# Side-chain replacements in a minibinder against a PqqD family protein

The target was a PqqD family protein from *Rhodospirillum rubrum*.

Target sequence: MERRPDHSKDFAFMITLASRIAIRPGLMAREIDDEMVMMDIESGQYFTLDGVGTEVWRLLGQPIQVSTLGDRLMELYEGDRTAIDADLLRFLESLLEKRLIEIRP

Starting binder sequence: MSELEEIEKEPDDLFDALESGAKSDEELIEAWESFKKDLPKAIEIIKKEGVKGAKISFDGDKDLDPDDVAKIWKREFDVLSKLLEERLKR

Folding the sequences together gives this model.
């Protein structure tokens, strides 16, 4: 029922299509059975990503602009570019909130 | 680092060593035996104390539970065992 929380809420969203992002150092990460499994040593928290999220994580192997991630997802998945960008931005904001990625200048 | 945090690093260290070739066969066997011994301890710990984190997907976030993490660790152990077995048999 609550499939689409209002992403226009008053949170300050830090990521745009022009942002350059990278995986934060200090994570242990391993892919098992097409799921990415990560542990943040500082917080002791575990995180897992599903198939699409794991693919995005693979593309983050080096710092990358969000619009380039969108381009790559368009090559791999069927869908409307605007919908893919919106989903990607929401996913990346979740990663940022969990301190798994960082924004690079 | 806590006892659980030390155990949690064991599979990552083993995967890295197998991929890179940085460890001898004897060192790999020793590390694998350590992980095998520690795995049920780690599972018991998280069943009693819980686990922090989330499953993050394009559809949204979900809480993790200890059974999900235990399943992941058991799969890591199975994969590592197969890879080590293949390396040792040639």
């Amino acid at each position: 029922m609550e499939r689409r929380p209002d992403h226009s809420k008053d949170f300050a969203f830090m990521i745009t299509l022009a942002s350059r992002i990278a995986i934060r150092p200090g994570l242990m990460a391993r892919e098992i059975d097409d799921e990415m499994v990560m542990m943040d040593i500082e917080s002791g928290q575990y995180f897992t990503l599903d198939g699409v999220g794991t693919e995005v994580w693979r593309l983050l192997g080096q710092p990358i602009q969000v619009s380039t991630l969108g381009d790559r997802l368009m090559e791999l998945y069927e869908g409307d570019r605007t919908a893919i960008d919106a989903d990607l931005l929401r996913f990346l904001e979740s990663l940022l909130e969990k301190r798994l990625i960082e924004i690079r200048p | 680092m806590s006892e659980l945090e030390e155990i949690e690093k064991e599979p990552d260290d083993l995967f890295d060593a197998l991929e890179s070739g940085a460890k001898s066969d004897e060192e790999l066997i020793e590390a694998w035996e350590s992980f095998k011994k520690d795995l049920p301890k780690a599972i018991e710990i998280i069943k009693k104390e819980g686990v922090k984190g989330a499953k993050i997907s394009f559809d949204g976030d979900k809480d993790l539970d200890p059974d999900d993490v235990a399943k992941i660790w058991k799969r890591e152990f199975d994969v590592l065992s197969k890879l080590l077995e293949e390396r040792l048999k040639r």

All structures and binding effects described here were predicted by computation, not measured.

## 1. Phenylalanine 58 to histidine

The binder's Phe58, in a loop, lay against target Val52, Val56, Leu73, Asp87, Leu88 and Phe91. Its replacement with histidine ranked far lower than the parent, here the starting design, and no reliable complex was predicted. A smaller, polar ring probably suited this largely hydrophobic pocket poorly.

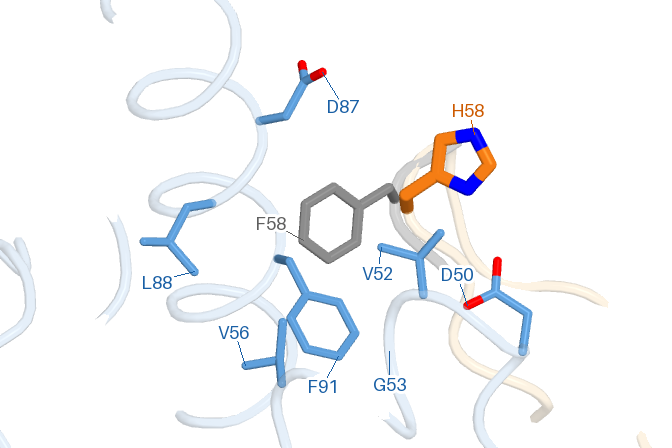
Phenylalanine 58 to histidine near target Val52, Val56, Leu88 and Phe91, with the old side chain gray, the new one orange and target residues blue. Here and below, any dashes link polar atoms that lie close in one sampled model; some don't hold up in repeat predictions, and the text doesn't count them.

## 2. Lysine 55 to leucine

Lys55, on the binder's first strand, only grazed target Thr48. With leucine there, computed binding went down sharply and the binder's placement became uncertain. So faint a contact does not explain the loss, although the lysine's charge may have mattered.

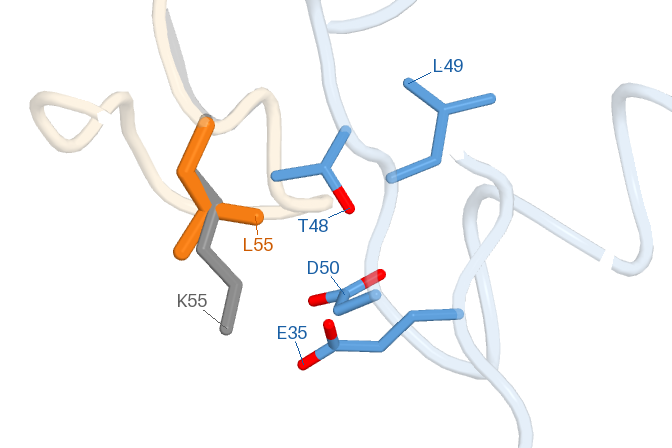
Lysine 55 to leucine near target Glu35 and Thr48.

## 3. Glutamate 76 to alanine

Glu76, in the binder's third helix, rested on target Ile32. The alanine design ranked higher and became the parent. Ala76 hardly reached Ile32, and binder Lys9, Phe15 and Trp73 each lost a packing contact. Removing a charge from beside a hydrophobic side chain may have outweighed those losses.

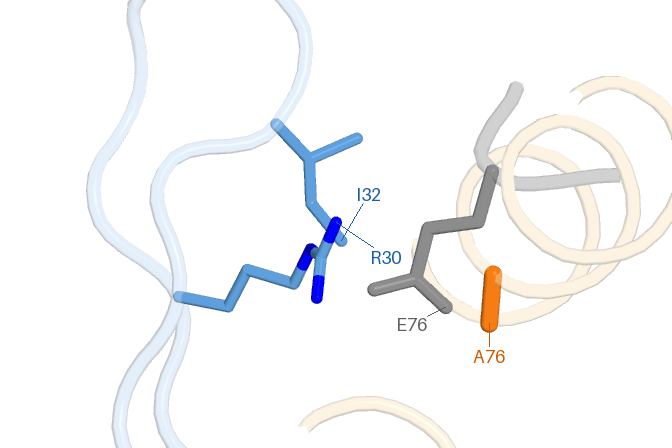
Glutamate 76 to alanine near target Arg30 and Ile32.

## 4. Lysine 41 to arginine

In the binder's second helix, Lys41 leaned on target Ile41. Arginine was predicted to be harmful, and the parent was kept. The new residue held no lasting contact with the target, perhaps because its broad guanidinium group fitted less well beside the isoleucine.

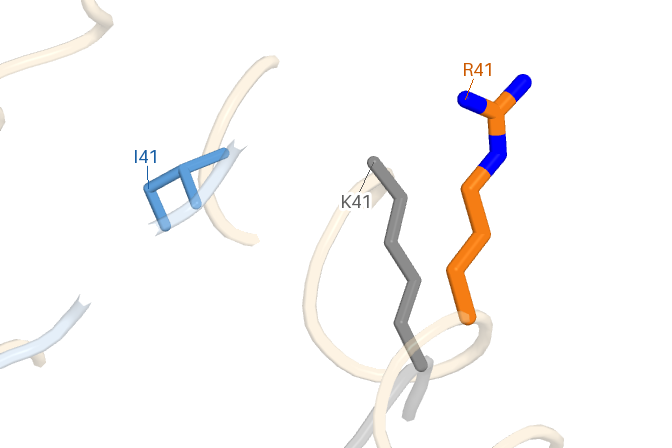
Lysine 41 to arginine beside target Ile41.

## 5. Serine 57 to asparagine

The binder's loop residue Ser57 sat against target Asp50. Replacing it with asparagine gave a design that ranked worse. Asn57 kept that contact, and new backbone hydrogen bonds linked it to target Arg90 and binder Phe58 to Asp50. However, binder Asp59 now lay close to Asp50, and repulsion between them may have outweighed the gains.

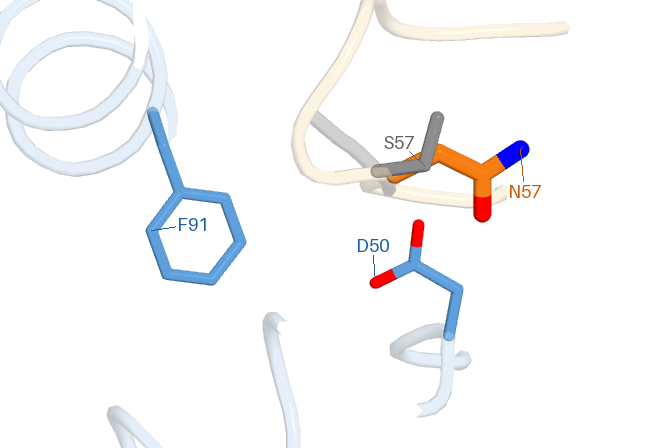
Serine 57 to asparagine near target Asp50 and Phe91.

## 6. Arginine 75 to tyrosine

From the binder's third helix, Arg75 touched target Ile32 and Asp33, forming a salt bridge with the latter. Tyrosine ranked far lower. The binder shifted, and Tyr75 met target Met28, Ala29, Arg30 and Val37, with a hydrogen bond to the Ala29 backbone. These contacts apparently could not offset the lost salt bridge and a shift that brought binder Asp68 near the like-charged target Glu35.

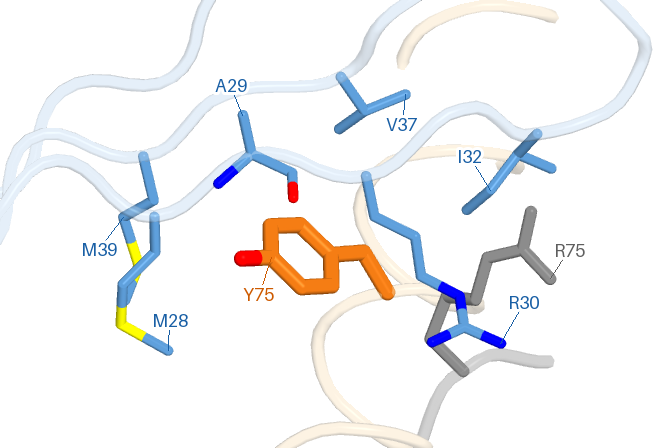
Arginine 75 to tyrosine near target Met28, Ala29, Arg30 and Ile32, with the old binder superimposed on the new pose.

## 7. Alanine 42 to tyrosine

Ala42, in the binder's second helix, brushed target Tyr46. Computed binding went down when it became tyrosine. The ring found no stable contact on the target, so its bulk seemed to offer nothing to the interface.

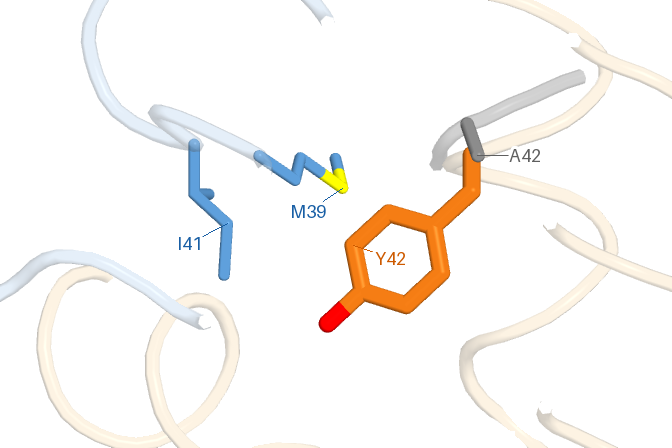
Alanine 42 to tyrosine near target Met39 and Ile41, with the old binder overlaid on the new pose.

## 8. Isoleucine 72 to valine

Ile72, in the binder's third helix, was nestled against target Val37, Met39, Tyr46 and Thr48. Shortening it to valine was predicted to be very harmful. Only the Val37 contact survived, suggesting that the extra carbon was needed to reach across this face of the target's strands.

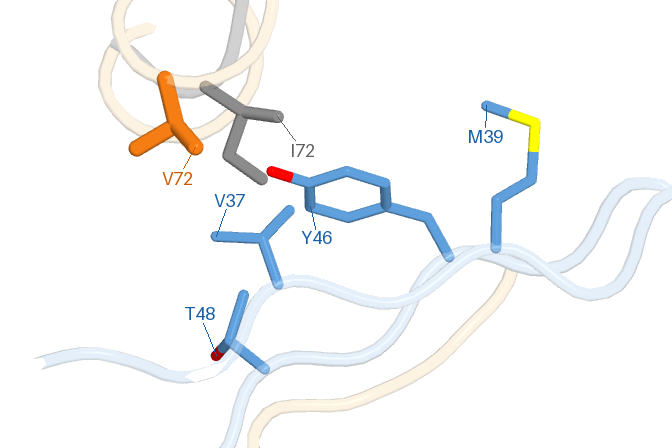
Isoleucine 72 to valine among target Val37, Met39, Tyr46 and Thr48.

## 9. Phenylalanine 15 to tyrosine

In the parent, Phe15 of the first helix covered target Met28, Ala29, Arg30, Val37, Met38 and Met39. The tyrosine design ranked much worse. Its ring reached only Met28 and Arg30, probably because the added hydroxyl was hard to bury in this mostly nonpolar patch.

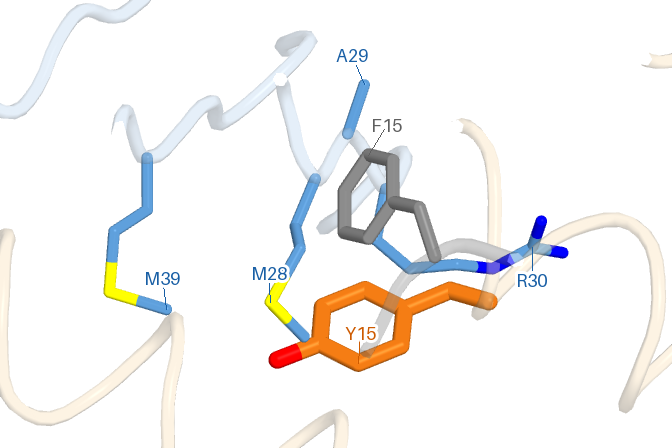
Phenylalanine 15 to tyrosine near target Met28, Ala29, Arg30 and Met39, with the old binder superimposed on the new pose.

## 10. Tryptophan 73 to leucine

Trp73, in the binder's third helix, contacted target Ile41 and made a hydrogen bond to target Tyr46. Leucine sent computed binding steeply down, leaving no dependable model of the complex. It lacks both the broad ring and the hydrogen-bond donor of tryptophan, and either could have mattered.

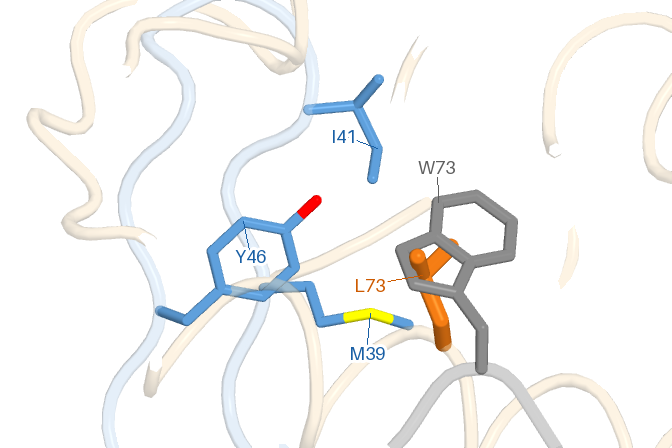
Tryptophan 73 to leucine near target Met39, Ile41 and Tyr46, with the variant placed on the parent's pose.

## 11. Alanine 42 to valine

The binder's Ala42, in light contact with target Tyr46, was next replaced with valine. This design ranked far below the parent. Val42 only skimmed target Met39 and Tyr46, while the binder moved, losing the packing of its Lys52 on target Gln45 and its Arg75 on target Ile32. Together with the tyrosine result, this suggested that the position tolerated added bulk poorly.

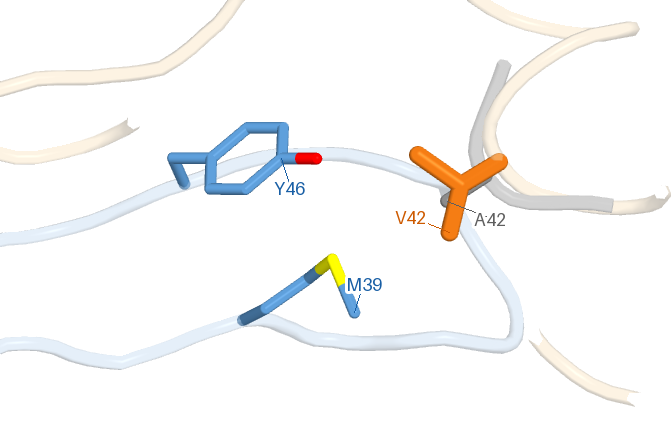
Alanine 42 to valine near target Met39 and Tyr46, with the old binder overlaid on the new pose.

## 12. Serine 57 to valine

Ser57, the binder loop residue lying against target Asp50, was changed to valine. The replacement was predicted to be strongly harmful, and no trustworthy binding arrangement emerged. Since asparagine had also ranked lower, the loop may have needed a small side chain to sit properly beside Asp50.

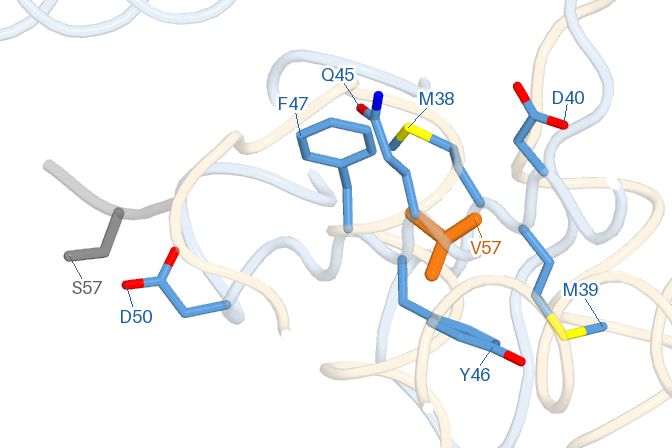
Serine 57 to valine with target Tyr46, Phe47 and Asp50, the variant placed on the parent's pose.

## 13. Isoleucine 56 to valine

On the binder's first strand, Ile56 formed a backbone hydrogen bond with target Thr48, and its side chain met target Phe47, Leu49, Phe91, Leu95 and Lys98. Valine ranked lower. The backbone pairing held, but contact with Phe47 and Leu49 was lost, so the shorter side chain probably underfilled the hydrophobic groove.

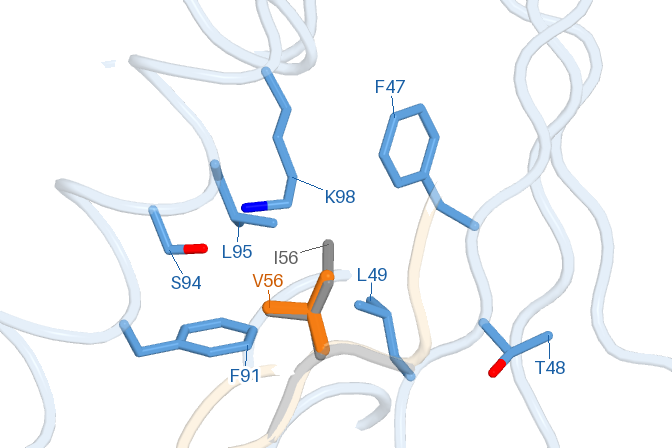
Isoleucine 56 to valine among target Phe47, Leu49, Phe91, Leu95 and Lys98.

## 14. Aspartate 12 to phenylalanine

Asp12, in the binder's first helix, had no consistent target contact in the parent. With phenylalanine, computed binding went up, and this design became the new parent. The ring lay on target Met28, Ala29, Arg30 and Met39, and covering this largely nonpolar surface was the likely benefit. Among other adjustments, binder Lys55 gained a salt bridge to target Glu35, while binder Asp61 lost one to target Lys98.

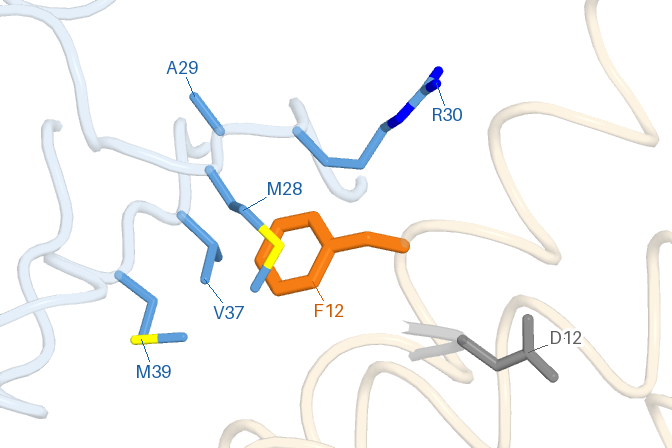
Aspartate 12 to phenylalanine near target Met28, Ala29, Arg30 and Met39, with the old binder superimposed on the new pose.

## 15. Glycine 53 to phenylalanine

Gly53, on the binder's first strand, made only glancing contact with target Tyr46. Phenylalanine there ranked much lower than the parent. Although it touched target Tyr46, Phe47 and Thr48, the backbone hydrogen bond between binder Lys52 and Tyr46 disappeared. The ring may have gained its contacts by disturbing the strand pairing.

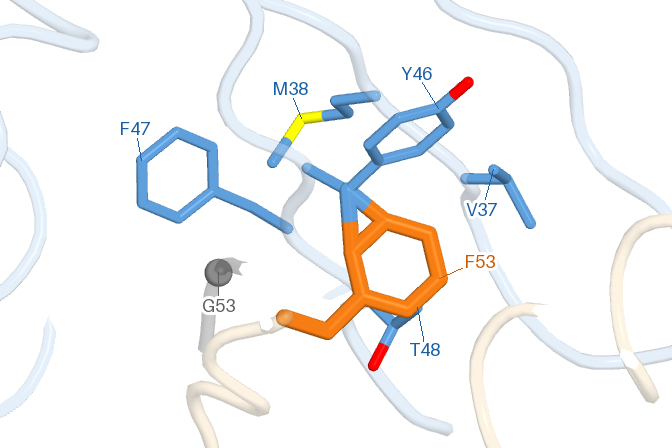
Glycine 53 to phenylalanine near target Tyr46, Phe47 and Thr48.

## 16. Isoleucine 56 to asparagine

In the current parent, Ile56 still paired with the backbone of target Thr48 and touched target Phe91, Leu95 and Lys98. Computed binding went down greatly on replacement with asparagine, and the complex could not be modelled with confidence. As with valine, the groove seemed to need isoleucine's full hydrophobic bulk, and burying a polar amide probably added a further cost.

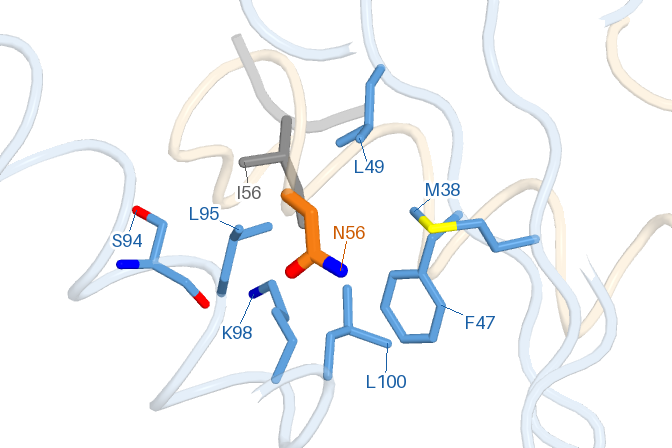
Isoleucine 56 to asparagine near target Phe47, Leu49, Leu95 and Lys98, with the variant placed on the parent's pose.

## The final design and the target's preferences

The best design carried two replacements, glutamate 76 to alanine and aspartate 12 to phenylalanine. It ranked far higher than the starting design, and its interface was predicted with confidence.

Final binder sequence: MSELEEIEKEPFDLFDALESGAKSDEELIEAWESFKKDLPKAIEIIKKEGVKGAKISFDGDKDLDPDDVAKIWKRAFDVLSKLLEERLKR

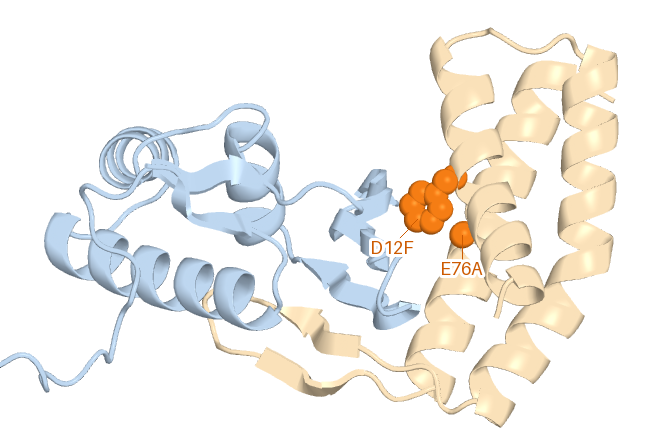
The final complex, with the target pale blue, the binder pale orange and the side chains that differ from the start as orange spheres.

The predictions favored a binder whose Lys52, Ala54 and Ile56 paired through their backbones with the target strand at Tyr46 and Thr48. On one side of this pairing, binder Ile56 and Phe58 supplied full-sized hydrophobic side chains to the surface around target Phe91. On the other, the target's strands favored phenylalanine at binder positions 12 and 15, isoleucine at 72 and tryptophan at 73. Salt bridges in the final model joined binder Arg75 to target Asp33, binder Lys55 to target Glu35, and binder Asp16 and Glu19 to target Arg30, though the last two were never varied.

Elsewhere on the binder, the predictions favored lysine over arginine at 41 and small residues at 42, 53, 57 and 76. They argued against shortening the isoleucines, adding polar groups to hydrophobic contacts, removing the charges at 55 and 75, or gaining side-chain contacts at the expense of the strand pairing.